The target was a bacterial N-acetylmuramoyl-L-alanine amidase.

Target sequence: MSKICIDPGHGGSDPGAIGPGGTKEKDITLAVALKVGEKLKANGLEVVFTRANDNPGFPQDQRQNLAKRVSIANMAKVDLFVSIHCNSAVDQQAHGTETYYYKLGYNGEKLARAIQDEMLKATGLYNRGVKTANFYVIKYTQMPAALVEMAFISNPAEEKLLASIEFQEKAVTAIAKGICNYAGIEYQELPPNLSPWAKEAWIWGVEKGIIDGSRPKGTITREEVITMIYRAIKNLQEG

Starting minibinder sequence: MKPITEEELIDLLAKNDRVARYYKKDDVIYAYLGKQHGPPVDKFTFYFDGDNLYVSKNGKKLVAKYAPEIEELLK

Predicted structure:
């Protein structure tokens, strides 16, 4: 279990749902998906995106667009597929988070449940549950697949959440952690821009209580350096 | 011909291209026809009570019991 496809919903000429305050679903799904990919890569997973920018040149025809997304995942032979969306309803009071899987075929239910559980813990949103759907991208992908409806962009309060960096970071962590939990990987919260060569030492240092896991490229005082060295030596003497 | 079972109904719903999503809540199976997102074109409920199956479309009670009848209603 090593390669994950992340599918940011919509894009280009298709904005997805548009909230009452003008927030476009395509912008939120891309922002969250890119950060989920960063967290997965930091945890040792390979990531394939169906798109990594606003307009990847997909067909404008909806069926051909969805088929292209599926083709990317299937041709790359990814182990898991996760599509990221924002929900919408005519009733602006509709609210909460839900995750869908396709009932037949691959083992998408456990993946969807792992993601939904983490979304609830991280966001505290109303639990709309894990549900079945026949959505094209989860039906025709040839591996366990789930589709996350993070919150209702049609709800003014949830639109503000979706547009906020704070909520996006919570959703990013939840989705990444849910994927890792499903894959049997102990999720590590790793800082952005951590250099690959420092990863093993960083993980070890956080795990042993030598460093706090922040500011990988920040300045450090001599007091902090000697404290980290002291902690490392103490761990070796105790361990 | 035997009445459709819950398992057969779920299989039928999962194979029907017009069904966008479905789920079971409080012993009622809900099915929503239409697009992946946005309001459904049609809403169905299915409720099994012993040998009886109660079907509704958009709140209106329907007569259906066997798989071919359900398939026709979902067209």
């Amino acid at each position: 279990m090593s390669k994950i496809c992340i599918d940011p919903g919509h894009g280009g000429s298709d904005p997805g749902a548009i909230g009452p305050g003008g927030t476009k679903e395509k912008d939120i799904t891309l922002a969250v998906a890119l950060k989920v990919g960063e967290k997965l890569k930091a945890n040792g997973l390979e990531v394939v995106f169906t798109r990594a920018n606003d307009n990847p040149g997909f067909p404008q025809d909806q069926r051909q667009n969805l088929a292209k997304r599926v083709s990317i995942a299937n041709m790359a032979k990814v182990d898991l597929f996760v599509s990221i969306h924002c929900n919408s309803a005519v009733d602006q009071q509709a609210h909460g988070t839900e995750t869908y899987y396709y009932k037949l075929g691959y083992n998408g239910e456990k993946l969807a449940r792992a993601i939904q559980d983490e979304m609830l813990k991280a966001t505290g949103l109303y639990n709309r549950g894990v549900k079945t759907a026949n959505f094209y991208v989860i039906k025709y992908t040839q591996m366990p697949a789930a589709l996350v409806e993070m919150a209702f962009i049609s709800n003014p309060a949830e639109e503000k959440l979706l547009a906020s960096i704070e909520f996006q970071e919570k959703a990013v962590t939840a989705i990444a952690k849910g994927i890792c939990n499903y894959a049997g990987i102990e999720y590590q919260e790793l800082p952005p821009n951590l250099s690959p060569w420092a990863k093993e030492a960083w993980i070890w240092g956080v795990e042993k209580g030598i460093i706090d896991g922040s500011r990988p490229k920040g300045t450090i005082t001599r007091e902090e350096v000697i404290t980290m060295i002291y902690r490392a030596i103490k761990n070796l003497q105790e361990g | 011909m035997k009445p459709i079972t819950e398992e057969e109904l779920i299989d039928l719903l999962a194979k029907n291209d017009r069904v966008a999503r479905y789920y079971k809540k409080d012993d009622v199976i809900y099915a929503y026809l239409g697009k992946q997102h946005g309001p459904p074109v049609d809403k169905f409920t299915f409720y099994f009570d012993g040998d009886n199956l109660y079907v509704s479309k958009n709140g209106k009670k329907l007569v259906a019991k066997y798989a071919p009848e359900i398939e026709e209603l979902l067209k």

Nothing was measured at the bench: every structure and every effect on binding is a computed prediction.

## Step 1: Y22H and Y23Q

Adding Y22H and Y23Q to the starting binder was predicted to make binding far weaker. On the binder's first strand, Tyr22 had paired backbone to backbone with target Thr132 and rested against it, while Tyr23 lay against target Lys131. The variant could not be placed reliably on the target. Histidine and glutamine offer the same backbone groups as tyrosine, so lost side-chain packing was a plausible cause. The starting design remained the incumbent.

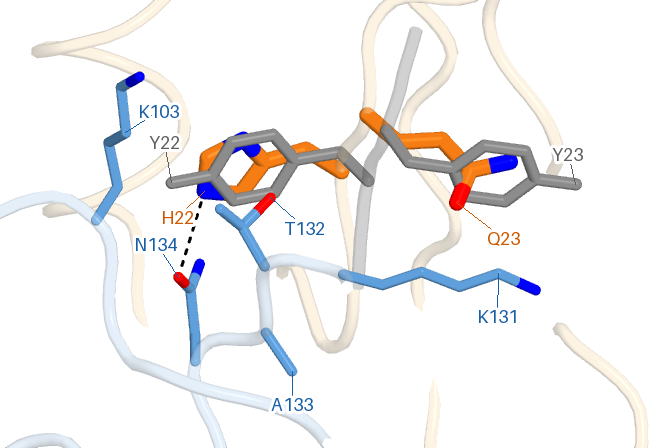
Y22H and Y23Q, with old side chains in gray, new ones in orange, and target Lys103 and Lys131 through Asn134 in blue. Each close-up shows one of several predicted models, with close polar atoms joined by dashes; only those that persist from model to model count as bonds in the text.

## Step 2: L13T and D17Q

Carrying L13T and D17Q, the modelled complex appeared far less stable than the incumbent. Leu13, in the binder's first helix, had hydrogen-bonded through its backbone to target Asn134, and Asp17, in the following loop, had formed a salt bridge with target Lys139. No convincing binding mode emerged. Glutamine lacks the charge for that bridge and threonine is a poorer helix former than leucine, so either could have been responsible.

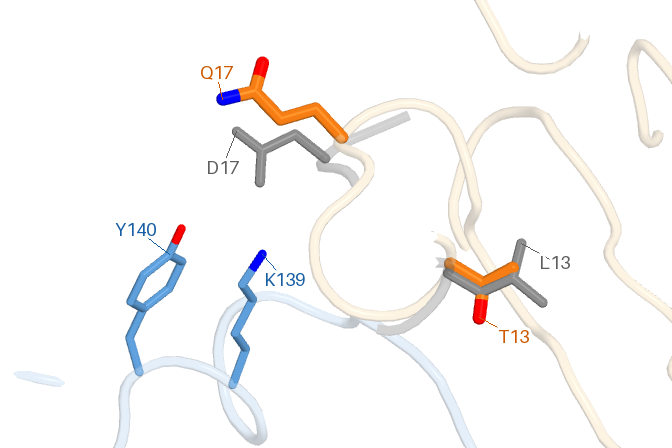
L13T and D17Q, with target Lys139 and Tyr140.

## Step 3: Y23W and Q36D

The binder carrying Y23W and Q36D outperformed the incumbent in predicted binding. Its Trp23 lay against target Lys131, as the tyrosine had. In a binder loop, Asp36 kept the glutamine's contact with target Phe135 and added a hydrogen bond to the backbone of target Tyr136, a job well suited to a short carboxylate.

Binder His37 also gained packing against target Phe135 and Leu147. In exchange, binder Ala14 and Asn16 lost their backbone hydrogen bonds to target Tyr102 and Asn134, and binder Pro39 left target Val90. Better anchoring of the loop may explain the gain, although the tryptophan could also have contributed. Both mutations were carried forward.

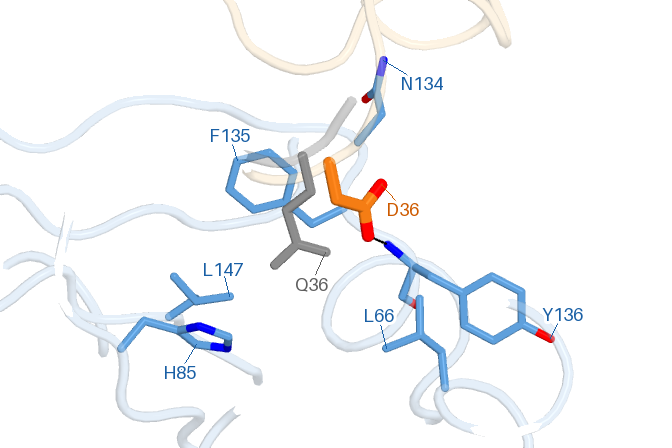
Q36D, with target residues including Phe135, Tyr136 and Leu147.

## Step 4: R21W and Y22N

In the calculations, R21W with Y22N appeared to compromise binding severely. Binder Arg21 had stretched across target Tyr100, Ala133 and Phe135, hydrogen-bonding to the tyrosine, while binder Tyr22 paired with target Thr132. The variant had no dependable placement. A rigid indole may have been a poor substitute for the flexible arginine, and asparagine is generally less at home in a strand than tyrosine.

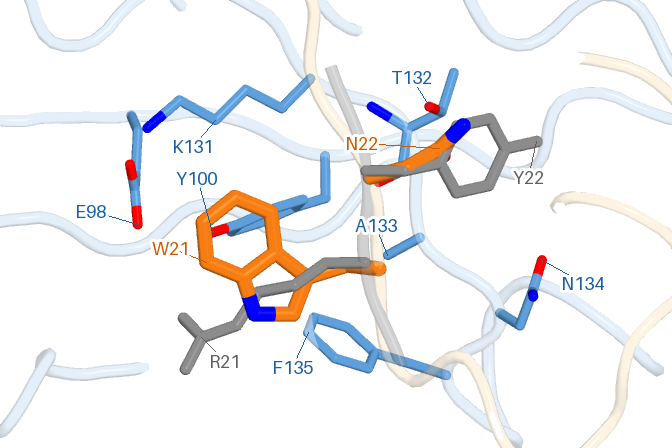
R21W and Y22N laid onto the earlier design's pose, near target Tyr100, Thr132, Ala133 and Phe135.

## Step 5: R21F and D36S

Introducing R21F and D36S was expected to weaken binding greatly. Phenylalanine could not reproduce the hydrogen bond from binder Arg21 to target Tyr100, and serine may have been too short to replace binder Asp36 against target Phe135 and Tyr136. The modelled arrangement was too uncertain to check either idea.

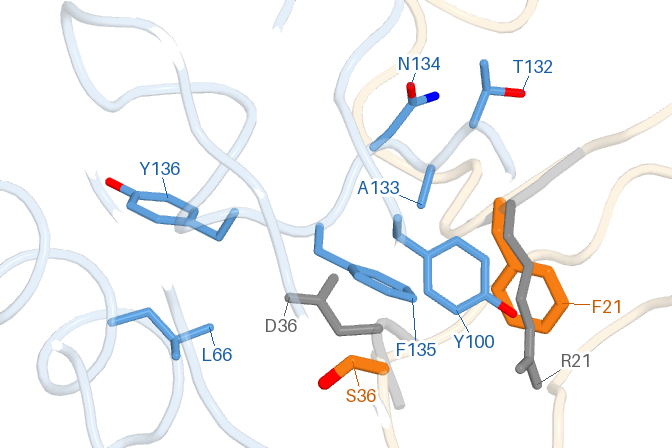
R21F and D36S, with target residues including Tyr100, Phe135 and Tyr136.

## Step 6: A14D and D36E

With A14D and D36E, the computed complex looked much less stable than the incumbent. Binder Ala14 had sat against target Leu104, and binder Asp36 had held the backbone of target Tyr136. The new contacts could not be read with confidence. A carboxylate beside a leucine could have been costly, as could glutamate's extra methylene in the loop.

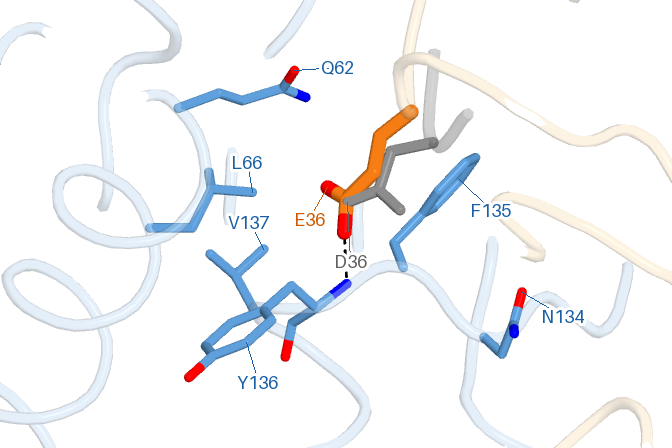
D36E, with target Gln62, Leu66 and Asn134 through Val137.

## Step 7: L13F and H37N

The variant bearing L13F and H37N bettered the incumbent in predicted binding. Binder Phe13 kept the leucine's backbone hydrogen bond to target Asn134, and binder Asn16 regained its own bond to that residue. Binder Asn37 gave up the histidine's packing against target His85 and Leu147, but still touched Phe135 and now hydrogen-bonded to His85 as well as Glu149. The amide may have suited these polar partners better, though its effect could not be separated from that of L13F. Both mutations entered the incumbent.

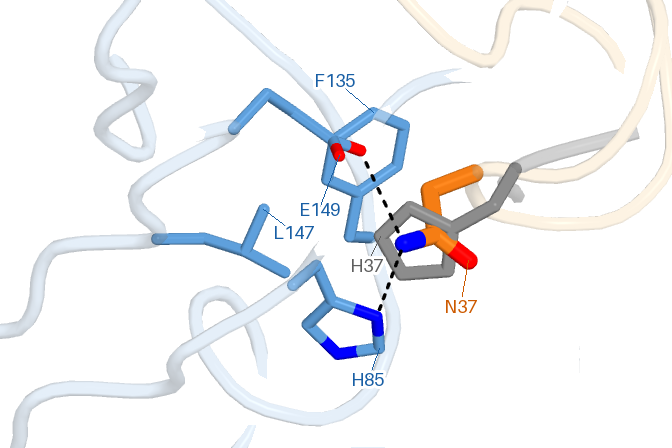
H37N, with target His85, Phe135, Leu147 and Glu149.

## Step 8: I10Q and N37S

By the predictions, I10Q with N37S appeared to impair binding. Binder Ile10 had only grazed target Lys103, whereas Gln10 settled against it. Binder Glu7 and Asp11 gained salt bridges to the same lysine, and the backbone of binder Ala14 bonded to target Tyr102 again. Binder Ser37, however, made no lasting contact, giving up target His85, Phe135 and Glu149. The gains along the helix apparently did not pay for the loss in the loop, and neither mutation was kept.

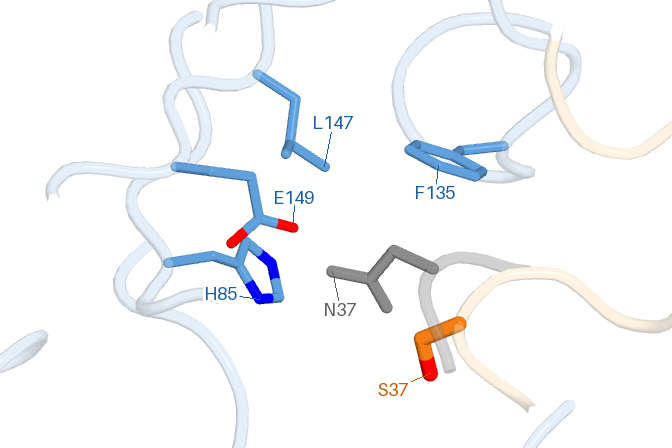
N37S, with target His85, Phe135, Leu147 and Glu149.

## Step 9: N16R and D17P

Putting N16R and D17P into the binder was predicted to loosen binding drastically. The backbone of binder Asn16 had bonded to target Asn134, and binder Asp17 had paired with target Lys139. The variant found no well-defined seat on the target. Proline removes the charge and restricts the backbone, while the arginine might have been repelled by the lysine.

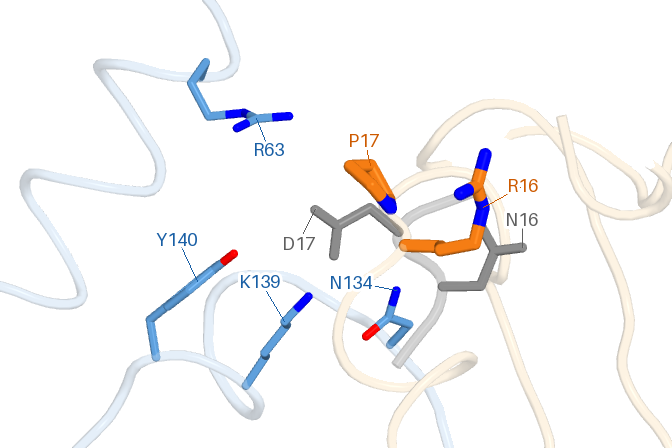
N16R and D17P, with target Arg63, Asn134, Lys139 and Tyr140.

## Step 10: R21M and D36W

Carrying R21M and D36W, the modelled complex appeared far less stable than the incumbent, and its geometry was unreliable. Methionine might have mimicked the stem of binder Arg21 across target Tyr100, Ala133 and Phe135, but not its charged tip. Tryptophan put a bulky ring where binder Asp36 had hydrogen-bonded to the target backbone. Either loss of polarity could have mattered.

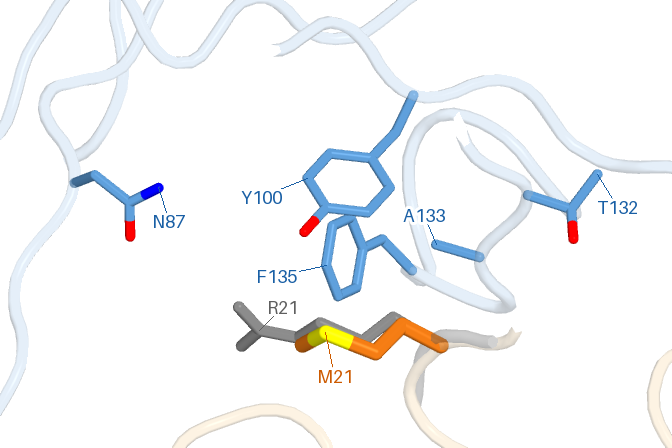
R21M, with target Asn87, Tyr100, Thr132, Ala133 and Phe135.

## Step 11: R21K and D36Y

The binder with R21K and D36Y fell far short of the incumbent in computed binding. Its Lys21 lay against target Tyr100 and Ala133 and hydrogen-bonded to the former, but lacked the arginine's contact with Phe135. Its Tyr36 touched target Phe135 without bonding to the Tyr136 backbone. Although binder Ala14 regained its bond to target Tyr102, binder Asn37 lost hold of target His85, Phe135 and Glu149. That suggested that a bulky residue at binder position 36 could dislodge its neighbour, though R21K may have shared the blame.

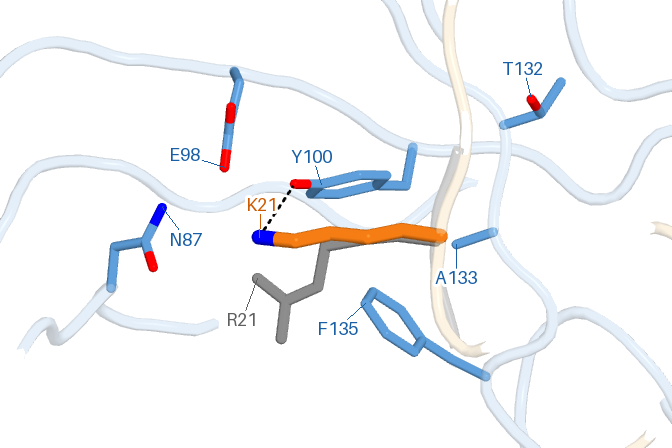
R21K, with target residues including Glu98, Tyr100, Ala133 and Phe135.

## Step 12: I29L and N37R

In the calculations, I29L with N37R appeared to boost binding. Position 29, on the binder's second strand, had no persistent contact with the target before or after. Binder Arg37 kept the asparagine's hydrogen bond to target His85 and its contact with Phe135, then went considerably further. It formed salt bridges with target Glu25 and Glu149, hydrogen-bonded to target His10 and the Cys86 backbone, and lay against target His85 and Leu147.

Arginine suits such a site, since its long stem can pass hydrophobic residues and deliver a charged, hydrogen-donating tip to the acids beyond. It was the likelier source of the gain, although it was not tested alone. Both mutations were carried forward.

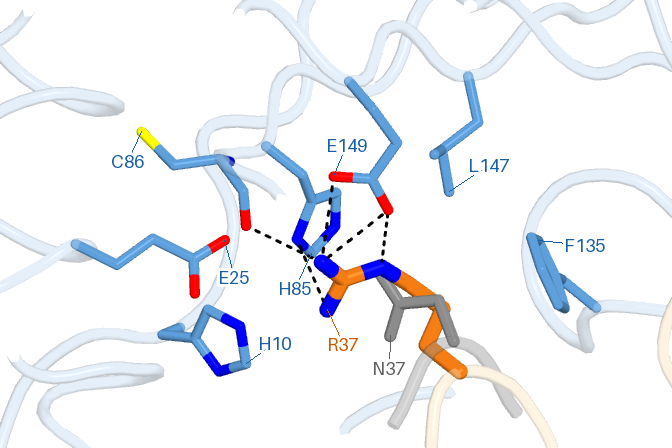
N37R, with target His10, Glu25, His85, Cys86, Phe135, Leu147 and Glu149.

## Step 13: A14S and D36E

Adding A14S and D36E was expected to make binding much weaker. Binder Ala14 had touched target Lys103 and Leu104, whereas Ser14 touched only the leucine. Binder Glu36 preserved the aspartate's contacts, but the adjacent Arg37 lost its packing against target Phe135 and Leu147. The longer acid may have shifted the loop, though such modest changes did not fully explain so large a drop.

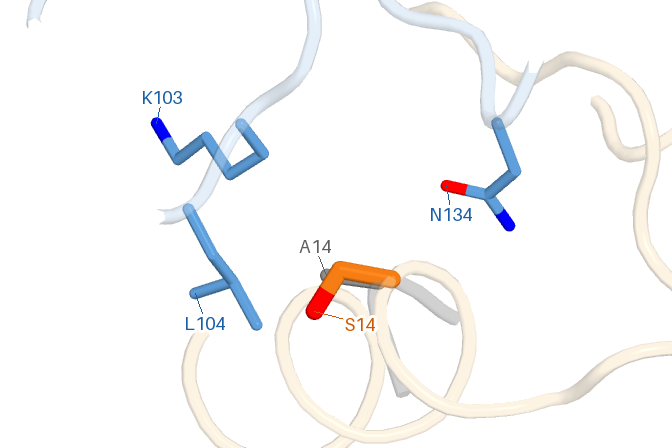
A14S, with target Lys103, Leu104 and Asn134.

## Step 14: V19Y and R37K

With V19Y and R37K, the predicted complex looked far less stable than the incumbent. Binder Tyr19 traded the valine's backbone bond to target Asn134 for contact with Phe135. Binder Lys37 retained target His85, Phe135 and Glu149 as partners but lost His10, Glu25, Cys86 and Leu147, probably because an amine cannot span what a guanidinium can.

The rest of the interface shifted too. Binder Arg18 and Ala20 gained backbone bonds to target Asn134, and binder Ala14 met target Tyr102, while binder Asp17, Arg21 and Asp36 parted from target Lys139, Ala133 and Phe135, respectively. Either mutation could have driven this.

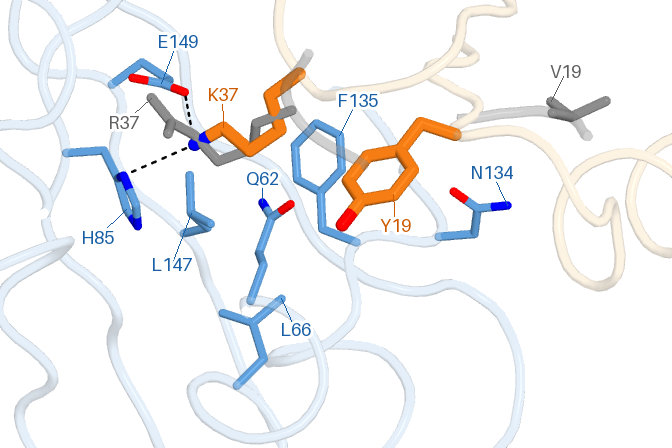
V19Y and R37K, with target residues including His85, Asn134, Phe135 and Glu149.

## Step 15: A20Q and R37Y

The binder carrying A20Q and R37Y underperformed the incumbent in modelled binding. Its Gln20 kept the backbone pairing with target Asn134 and added contact with Phe135. Its Tyr37 nestled among target His10, Leu66, His85, Phe135 and Leu147, but made none of the arginine's hydrogen bonds or salt bridges. Binder Arg21 left target Phe135 and bonded to Glu98 and Tyr100, and binder Ala14 bonded to target Tyr102. Filling the site with a ring seemed insufficient to replace the polar network.

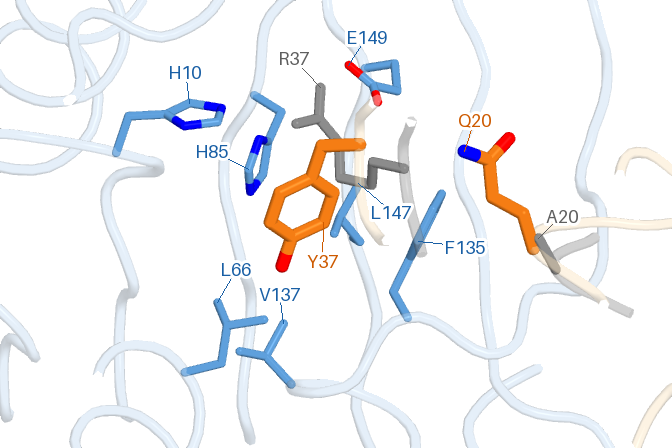
A20Q and R37Y, with target residues including His10, Leu66, His85, Phe135 and Leu147.

## Step 16: W23Y and R37H

By the predictions, W23Y and R37H, both returns to starting residues, appeared to compromise binding badly. Binder Tyr23 lay against target Lys131, as the tryptophan had. Binder His37 still touched target His85, Phe135 and Leu147, but the arginine's polar bonds were gone. The contacts pointed to the shorter, mostly neutral histidine, without excluding a cost from the smaller ring at position 23.

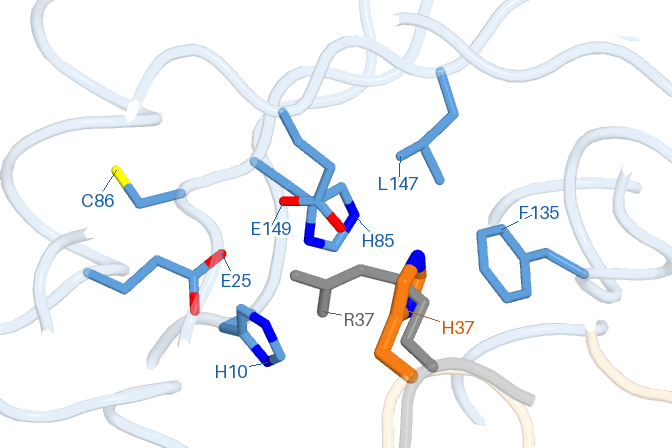
R37H, with target His10, Glu25, His85, Cys86, Phe135, Leu147 and Glu149.

## Step 17: A14H and R37E

Introducing A14H and R37E was predicted to make binding far weaker. Binder His14 kept the alanine's contacts with target Lys103 and Leu104, though binder Lys15 lost that leucine. Binder Arg21 left target Ala133 and gained a hydrogen bond to Tyr100. Binder Glu37 still fitted against target His85, Phe135 and Leu147 and bonded to the histidine, but it brought a negative charge close to target Glu25 and Glu149. Repulsion in place of salt bridges was the likeliest explanation, and the incumbent stood.

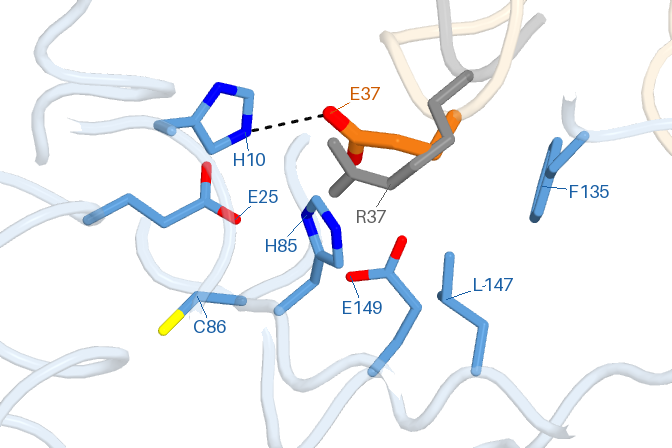
R37E, with target residues including Glu25, His85 and Glu149.

## The final design and what the target favored

The best design was the one from step 12, carrying L13F, Y23W, I29L, Q36D and H37R relative to the start. It was predicted to bind far better than the starting binder, with a confidently modelled interface.

Final sequence: MKPITEEELIDLFAKNDRVARYWKKDDVLYAYLGKDRGPPVDKFTFYFDGDNLYVSKNGKKLVAKYAPEIEELLK

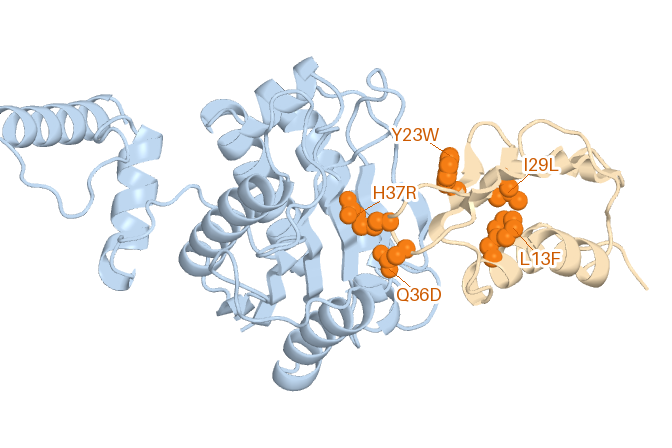
The whole final complex, with the target in pale blue, the binder in pale orange and the side chains that differ from the start as orange spheres.

Because mutations came in pairs, the preferences at individual positions remain inferences. The predictions favored a binder whose strand paired with target Asn134 and Thr132 through the backbone at positions 20 and 22. That strand carried arginine at 21 across target Tyr100, Ala133 and Phe135, tyrosine at 22, and an aromatic residue at 23 against target Lys131. Ahead of it, backbone groups at binder positions 13, 16 and 19 held target Asn134, a small alanine at 14 met target Lys103 and Leu104, and an aspartate at 17 paired with target Lys139. Every variant that replaced binder Ala14, Asp17, Arg21 or Tyr22 fared far worse in predicted binding.

The clearest preferences lay in the binder loop. At position 36, the predictions favored a short aspartate against the backbone of target Tyr136, and went against variants with serine, glutamate or a large aromatic. At position 37, they argued for avoiding residues that were very short, acidic or able only to pack, and even the lysine variant fell far short. They favored arginine there, long enough to lie along target Phe135 and Leu147, with a broad positive tip to engage target His10, Glu25, His85, Cys86 and Glu149.